# Fitting an antibody to a tail fiber assembly protein

The surface this antibody Fv covers on its target, a tail fiber assembly protein, is mostly helical, with aromatic and aliphatic side chains lying among charged ones. Every structure and binding outcome here is computed, not measured.

Target sequence: MYNEYEPHVLGEVCTVYFSKDNPSEYQVFPEPTDLENWYVYQTTDTRELNGKSYDPSTGGLVDTLVPRETIQALRSEAYKNEADHLYMDAQYDIRTGKKTEDEAYKPWLEKVAEIKSRFPFND

Starting antibody: VH: QVQLQESGPGLVKPSQTLSLTCSFSGFSGSDSGIMVGWIRQPSGKGLEWLAHIDGDNNKDYNPSLKSRLTISKDTSKNQVSLKITSVTAADTAVYFCARAMDEYYPMDSWGQGTLVTVSS VL: DIQMTQSTSSLSASVGDRVTITCRASQSIGNDLNWYQQKPGKAVKLLIYWASYLQSGVPSRFSGSGSGTDYTLTISSLQQEDFATYFCQQYYTTSLTFGQGTKLEIK

Folding the sequences together gives this model.
């Protein structure tokens, strides 16, 4: 929450500690007692950390790569909760002649596009 | 009305690249929730999924064939193409394209298929 | 990959019979299973989605059931037009796989 939605102290250097075991995980406070297990990164704008991982090959930040399998699982859960009933409604409306195929699928297609935008693949 | 039609070379020599085209109508190739995919069937045998491409140009490939497959689309022509490199007799099959409702939904519309024979 | 097995490759039946075709997955697939009908020279037809839901335009004599690893397609009163090959297909993963097919023949 602090790094995503709250103001930081602009222009002051902030030391950030990225875990060597998982370079997408970081802490600003407290300083780790086992510094040998952490990458040290400095920034004047902690908002740049959002969605980023430390890249030891450059010393900079890269977009956090979520495994494709994990994105697929997140999408699958969202489809089950939010989209599947729209697909069933479309099938019913088509079967009963209530709507054309184009009209019937439109809410489902919009929901699917929205879900994909929430959980994009990182290729 | 949704329609898909496959076209291909009919006969291809071993070691060459097989190129297939799916021409479709009745839906948009740019819709995020719609995929077009390829499935093949050797004579008297089962169905094998090959690849899908969605409206956002995301692609999925059968892992056992991925090194030999390339799927692409031309949205302006409502066409999806598949290339299979280094073909052998094992690639002889009827090739289908189908509209896949995203990877978590069914393939609800199929073409009639096109036979490709790999023979010297 | 998830292996889909249809243990019966061919099944003989008469018009009016109740027919059951089975499909087994190598792991639980959470009802992420479709059934398809194939006739020579015709486009493949989707029958059942999500293990048990009837696709629009498919006759109500077709039904699907099952859970976990074991799934069935049932035709309650076989009609002449139902002689075809039937495939199950899982989509629990994006590496889609099909059963080998069950050919339904006239007895």
């Amino acid at each position: 929450m602090y790094n995503e939605y709250e103001p930081h102290v602009l222009g002051e250097v902030c030391t950030v500690y990225f875990s060597k075991d998982n370079p997408s995980e970081y802490q600003v406070f407290p300083e780790p007692t086992d510094l040998e297990n952490w990458y040290v990164y400095q920034t004047t704008d902690t908002r740049e950390l959002n969605g980023k991982s430390y890249d030891p090959s450059t010393g900079g930040l890269v977009d956090t790569l979520v495994p494709r399998e994990t994105i697929q699982a997140l999408r699958s859960e969202a489809y089950k909760n939010e989209a599947d009933h729209l697909y069933m409604d479309a099938q019913y409306d088509i079967r009963t002649g209530k709507k054309t195929e184009d009209e019937a699928y439109k809410p489902w297609l919009e929901k699917v596009a929205e879900i994909k935008s929430r959980f994009p693949f990182n290729d | 009305q949704v329609q898909l039609q496959e076209s291909g070379p009919g006969l291809v020599k071993p070691s060459q690249t097989l190129s297939l085209t799916c021409s479709f109508s009745g839906f948009s190739g740019s819709d995020s929730g719609i995929m077009v995919g390829w499935i093949r069937q050797p004579s008297g045998k089962g169905l094998e999924w090959l690849a899908h491409i969605d409206g956002d140009n995301n692609k999925d490939y059968n892992p056992s064939l991925k090194s030999r497959l390339t799927i692409s689309k031309d949205t302006s022509k409502n066409q999806v193409s598949l290339k299979i490199t280094s073909v052998t007799a094992a690639d002889t099959a009827v090739y289908f394209c189908a509209r896949a409702m995203d990877e978590y939904y069914p393939m609800d519309s199929w073409g009639q298929g096109t036979l490709v024979t790999v023979s010297s | 990959d998830i292996q889909m097995t249809q243990s019966t490759s061919s099944l003989s039946a008469s018009v009016g019979d109740r027919v059951t075709i089975t499909c087994r997955a190598s792991q639980s697939i959470g009802n992420d299973l479709n059934w398809y009908q194939q006739k020579p020279g015709k486009a493949v037809k989707l029958l059942i989605y999500w293990a048990s839901y009837l696709q629009s335009g498919v006759p109500s004599r077709f039904s699907g059931s099952g859970s976990g690893t074991d799934y069935t397609l049932t035709i309650s009163s076989l009609q002449q037009e139902d002689f075809a090959t039937y495939f199950c297909q899982q989509y629990y993963t994006t590496s889609l796989t099909f059963g080998q097919g069950t050919k339904l023949e006239i007895k």

Residues are numbered sequentially along each chain, not by an antibody scheme. Each round mutates the template, meaning the best design so far.

## Round 1: heavy-chain Tyr33, light-chain His55

What happens with tyrosine in place of heavy-chain Gly33 and histidine in place of light-chain Gln55?

The variant ranks worse than the template and is dropped. Gly33 grazes target Trp108, Leu109, Val112 and Lys116, while Gln55 grazes target Tyr87 and Gln91. Space at position 33 may be tight, but the variant has no reliable pose, and either mutation could be responsible.

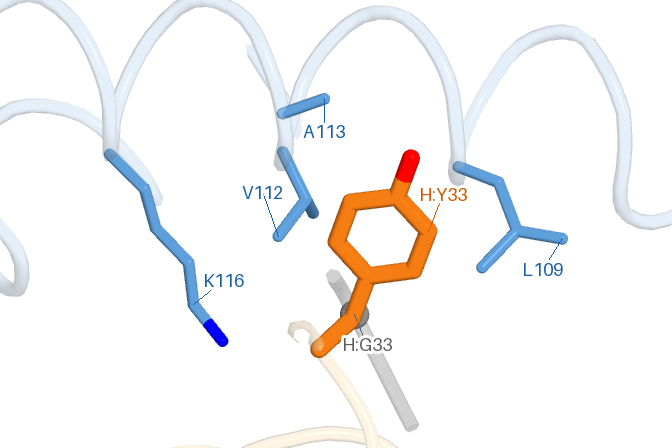
Tyrosine (orange) in place of heavy-chain Gly33 (gray), with target Leu109, Val112, Ala113 and Lys116 (blue). In every panel, a dashed line is a polar contact in that particular model; the discussion ignores those that don't recur across predictions.

## Round 2: light-chain Tyr55

How does tyrosine fare in place of light-chain Gln55?

It scores about level with the template, which stays. Glutamine has only marginal contact with target Tyr87 and Gln91, so there may be little to lose. The new complex is too uncertain to show what tyrosine touches.

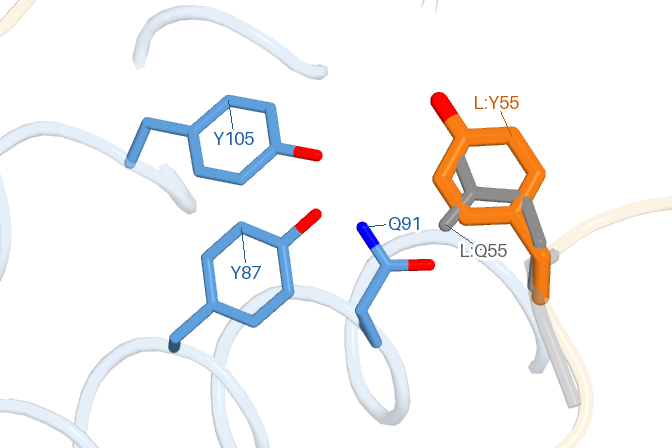
Tyrosine in place of light-chain Gln55, with target Tyr87, Gln91 and Tyr105.

## Round 3: heavy-chain Asp58 and Glu102

What about aspartate in place of heavy-chain Asn58, with glutamate in place of heavy-chain Asp102?

Predicted affinity increases, and both mutations enter the template. Where Asn58 only brushes target Phe121, Asp58 rests against it and forms a salt bridge with target Arg68. Glu102 keeps the salt bridge to target Lys116 and the packing against target Tyr79, though not the hydrogen bond to that tyrosine.

Elsewhere, heavy-chain Asp56 gains a salt bridge to target Lys116, while heavy-chain Tyr104 and Tyr105 leave target Tyr79. Better charge pairing plausibly explains the gain, but neither mutation can take sole credit.

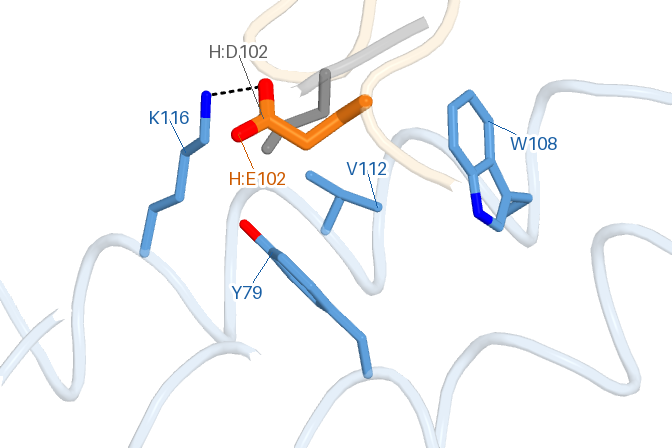
Glutamate in place of heavy-chain Asp102, with target Tyr79, Trp108, Val112 and Lys116.

## Round 4: heavy-chain Trp54, light-chain Phe49

What comes of tryptophan in place of heavy-chain Asp54 and phenylalanine in place of light-chain Tyr49?

The pair scores above the template and is carried forward. Asp54's salt bridge to target Lys116 gives way to a glancing contact from tryptophan. Phe49, in the framework, lies against target Tyr87, Met88 and Gln91 just as tyrosine does, so the hydroxyl appears dispensable. These contacts do not explain the improvement.

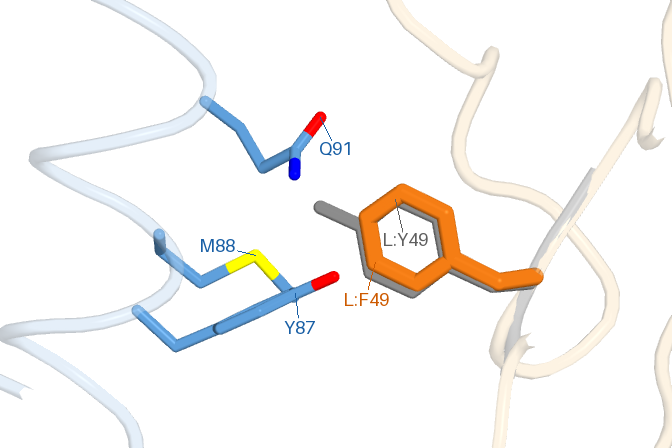
Phenylalanine in place of light-chain Tyr49, with target Tyr87, Met88 and Gln91.

## Round 5: heavy-chain Tyr103

What does tyrosine do in place of heavy-chain Glu103?

It brings a large predicted loss and is discarded. Glu103, in CDR-H3, fits against target Tyr79, Asp84, Tyr87 and Trp108, despite sharing Asp84's negative charge. Removing that repulsion might seem helpful, yet no dependable pose emerges. Glutamate may support the loop's fit in a way that outweighs the repulsion.

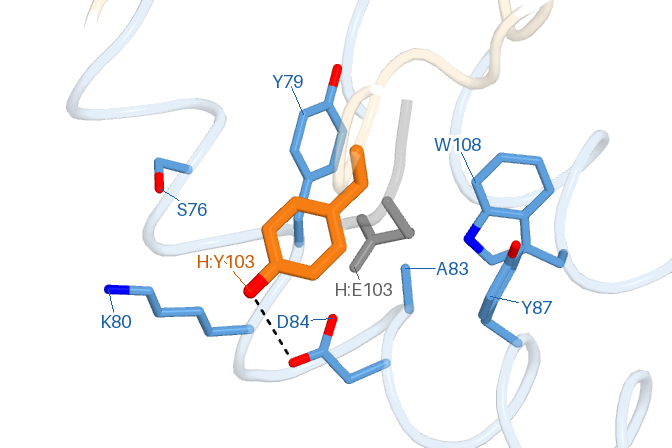
Tyrosine in place of heavy-chain Glu103, with target residues including Tyr79, Asp84, Tyr87 and Trp108.

## Round 6: heavy-chain Gln54 and Leu58

How does the design respond to glutamine in place of heavy-chain Trp54 and leucine in place of heavy-chain Asp58?

It ranks far worse, so the template stands. Gln54 hydrogen-bonds to target Lys116, which tryptophan hardly reaches. Leu58 still meets target Phe121 but, being uncharged, loses the salt bridge to target Arg68. That loss is a likely cause, although the two mutations are not separated.

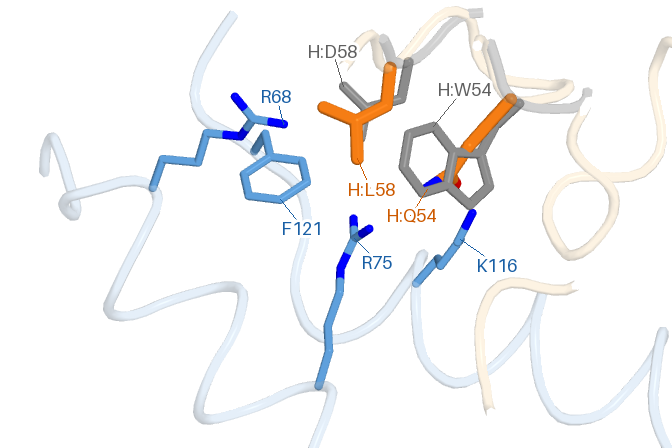
Glutamine and leucine in place of heavy-chain Trp54 and Asp58, with target Arg68, Arg75, Lys116 and Phe121.

## Round 7: heavy-chain Glu56, light-chain Leu56

What follows from glutamate in place of heavy-chain Asp56 and leucine in place of light-chain Ser56?

Predicted affinity decreases sharply, and neither is kept. Leucine settles against target Ile94 and Arg95, which serine only skims. Glutamate, however, loses aspartate's salt bridge to target Lys116 and finds no stable partner, and the antibody shifts on the target. Length may matter as much as charge for this acid.

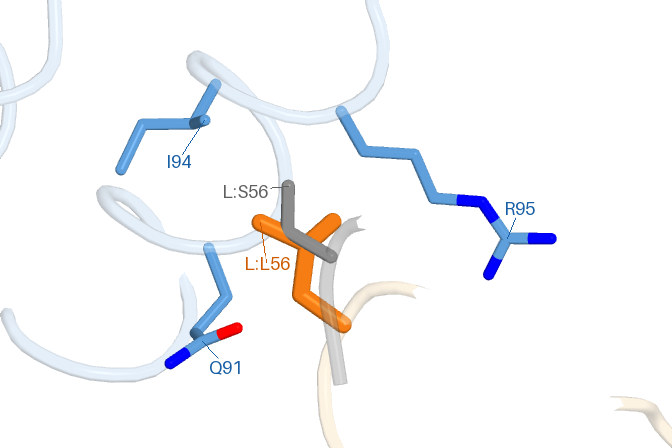
Leucine in place of light-chain Ser56, with target Gln91, Ile94 and Arg95.

## Round 8: heavy-chain Pro31

What is the effect of proline in place of heavy-chain Asp31?

The variant scores far below the template and is set aside. Asp31, in CDR-H1, leans on target Leu109, whereas proline makes no lasting target contact. Heavy-chain Glu103 also loses its packing against target Tyr87. Proline restricts the backbone and lacks an amide hydrogen, so it may distort the loop.

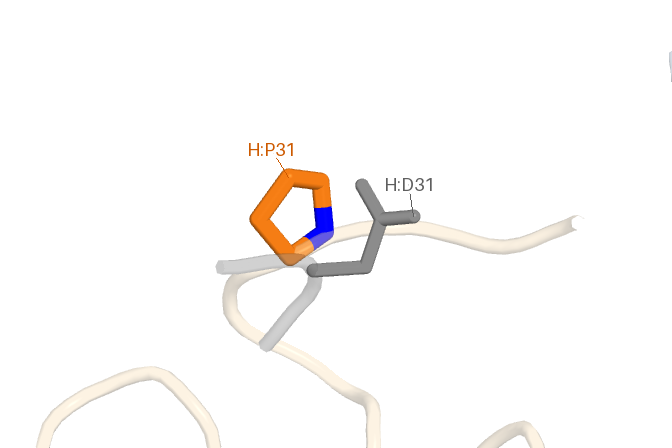
Proline in place of heavy-chain Asp31, with the old binder overlaid on the new pose.

## Round 9: heavy-chain Val34 and Ser58

How do valine in place of heavy-chain Ile34 and serine in place of heavy-chain Asp58 perform?

Together they give a large predicted loss, leaving the template unchanged. Ile34 contacts target Leu109, and Asp58 engages target Arg68 and Phe121. Valine's shorter reach and serine's lack of charge could each weaken these contacts, but the variant cannot be placed with confidence.

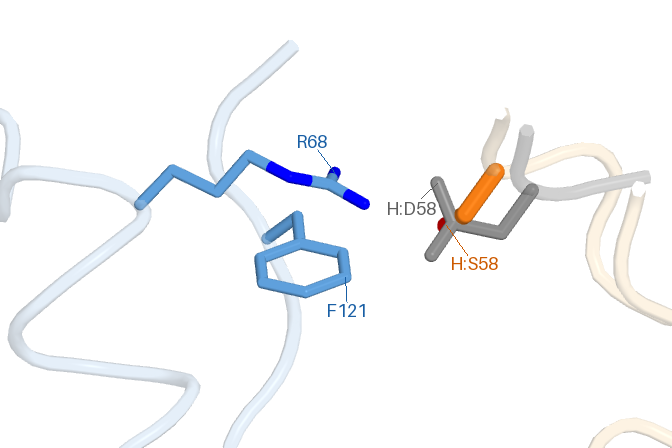
Serine in place of heavy-chain Asp58, overlaid on the earlier pose, with target Arg68 and Phe121.

## Round 10: heavy-chain Ile102 and Phe103

What happens with isoleucine in place of heavy-chain Glu102 and phenylalanine in place of heavy-chain Glu103?

This pair ranks far worse and is dropped. Both glutamates lie against target Tyr79 and Trp108, which might seem to invite hydrophobic replacements. But Glu102 also forms a salt bridge with target Lys116, which isoleucine cannot do. Without a trustworthy new pose, lost charge pairing is only a possible explanation.

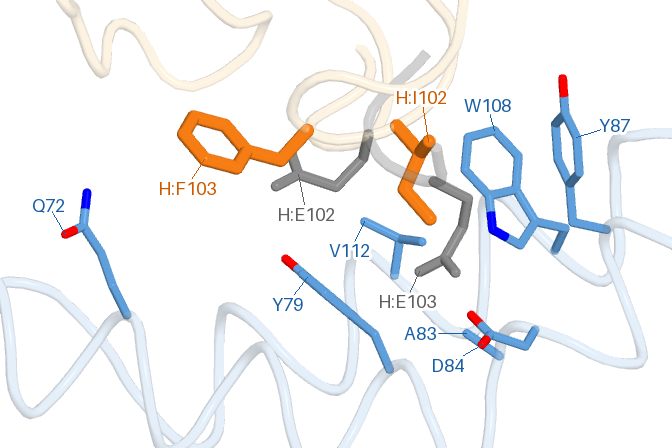
Isoleucine and phenylalanine in place of heavy-chain Glu102 and Glu103, overlaid on the earlier pose, with target residues including Tyr79 and Trp108.

## Round 11: heavy-chain Ala33 and Pro103

What about alanine in place of heavy-chain Gly33, with proline in place of heavy-chain Glu103?

Predicted affinity decreases steeply, and the template stays. Gly33 sits at the edge of contact with target Trp108, Leu109 and Val112, while Glu103 nestles among target Tyr79, Asp84, Tyr87 and Trp108. Both mutations reduce backbone freedom and might reshape their loops, though no reliable pose confirms this.

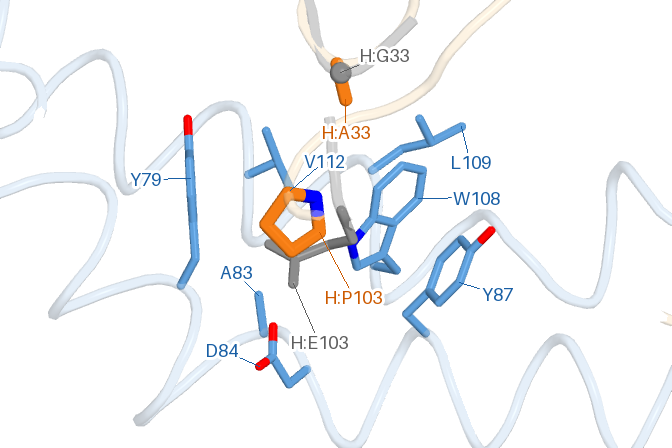
Alanine and proline in place of heavy-chain Gly33 and Glu103, with target residues including Tyr79, Trp108 and Leu109.

## Round 12: heavy-chain Phe106, light-chain Leu49

Where do phenylalanine in place of heavy-chain Pro106 and leucine in place of light-chain Phe49 leave the design?

It scores far below the template and is not kept. Pro106 just reaches target Tyr87, and Phe49 covers target Tyr87, Met88 and Gln91. Added bulk at one position or the missing aromatic ring at the other could spoil this patch, but the new arrangement is uncertain.

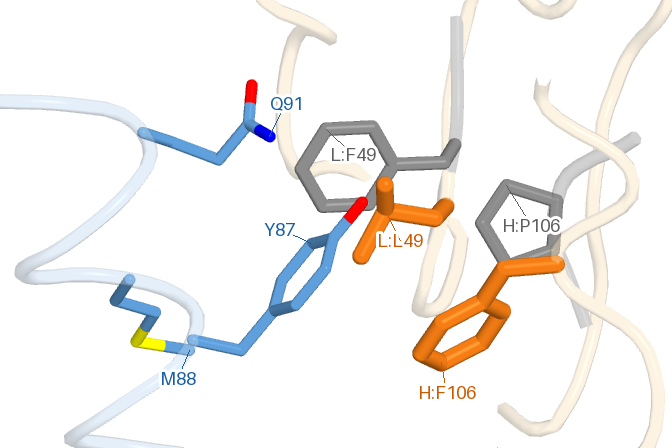
Phenylalanine in place of heavy-chain Pro106 and leucine in place of light-chain Phe49, with target Tyr87, Met88 and Gln91.

## Round 13: light-chain Tyr56

What does tyrosine do in place of light-chain Ser56?

It yields a predicted gain and joins the template. Serine, in CDR-L2, only skims target Gln91, Ile94 and Arg95. Tyrosine packs against all three and target Tyr105, hydrogen-bonds to target Glu101, and makes a backbone hydrogen bond with Gln91. Hydrogen bonds also appear from light-chain Gln55 to target Gln91 and from heavy-chain Glu102 to target Tyr79.

This lone mutation earns the credit, probably because a broad ring with a polar tip suits such a mixed surface.

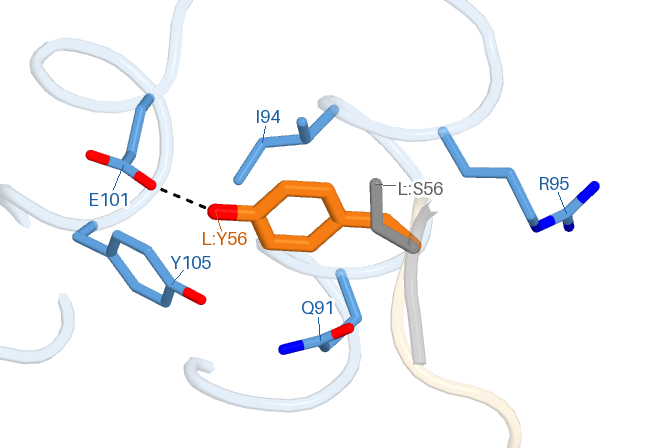
Tyrosine in place of light-chain Ser56, with target Gln91, Ile94, Arg95, Glu101 and Tyr105.

## Round 14: heavy-chain Ala103 and Asp104

What comes of alanine in place of heavy-chain Glu103 and aspartate in place of heavy-chain Tyr104?

The variant ranks far worse and is discarded. Alanine removes the like charge near target Asp84 but gives up target Tyr79 and Trp108, merely brushing target Gln72. Tyr104's packing against target Tyr87 and Met88 disappears, with aspartate instead meeting target Tyr79 and hydrogen-bonding to target Ser76. The lost packing may outweigh the new contacts.

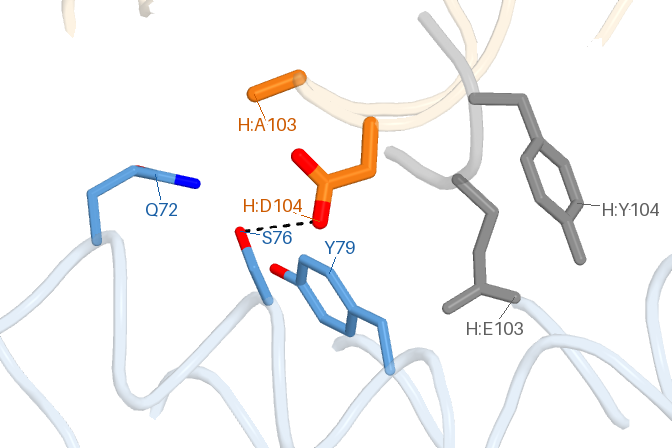
Alanine and aspartate in place of heavy-chain Glu103 and Tyr104, with the old binder overlaid on the new pose beside target Gln72, Ser76 and Tyr79.

## Which design ranks best?

The round 13 design does, ranking far better than the start, with a moderately confident predicted interface. It carries heavy-chain Trp54, Asp58 and Glu102, plus light-chain Phe49 and Tyr56.

Final antibody: VH: QVQLQESGPGLVKPSQTLSLTCSFSGFSGSDSGIMVGWIRQPSGKGLEWLAHIWGDNDKDYNPSLKSRLTISKDTSKNQVSLKITSVTAADTAVYFCARAMEEYYPMDSWGQGTLVTVSS VL: DIQMTQSTSSLSASVGDRVTITCRASQSIGNDLNWYQQKPGKAVKLLIFWASYLQYGVPSRFSGSGSGTDYTLTISSLQQEDFATYFCQQYYTTSLTFGQGTKLEIK

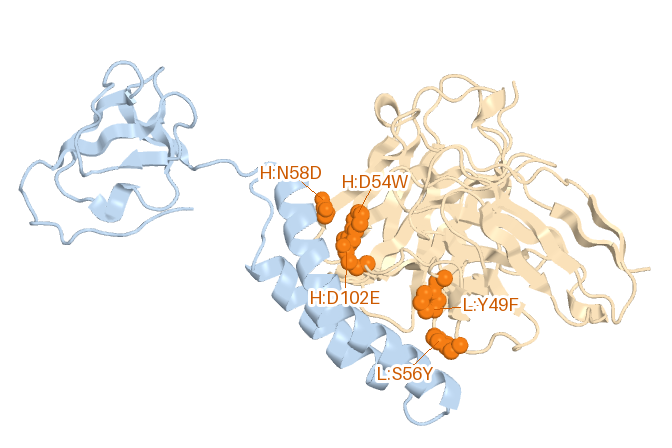
The final complex, with the target pale blue, the binder pale orange and the mutated side chains as orange spheres.

## What does this target want from a binder?

The predictions favor acids facing the target's basic residues: heavy-chain Asp58 at Arg68, and heavy-chain Asp56 and Glu102 at Lys116. Heavy-chain Arg99 supplies the reverse pairing with target Glu101.

They also favor aromatic cover over target Tyr87 and Met88, from light-chain Phe49 and heavy-chain Tyr104, and a light-chain Tyr56 that both packs and hydrogen-bonds around target Gln91 and Glu101. Heavy-chain Met101 and Ile34 add nonpolar contact with target Trp108 and Leu109, respectively.

The clearest things to avoid are proline at heavy-chain position 31 and tyrosine at heavy-chain position 103. Paired mutations also argue, less directly, against other replacements of heavy-chain Glu103, enlarging heavy-chain Gly33, lengthening heavy-chain Asp56 or neutralizing heavy-chain Asp58.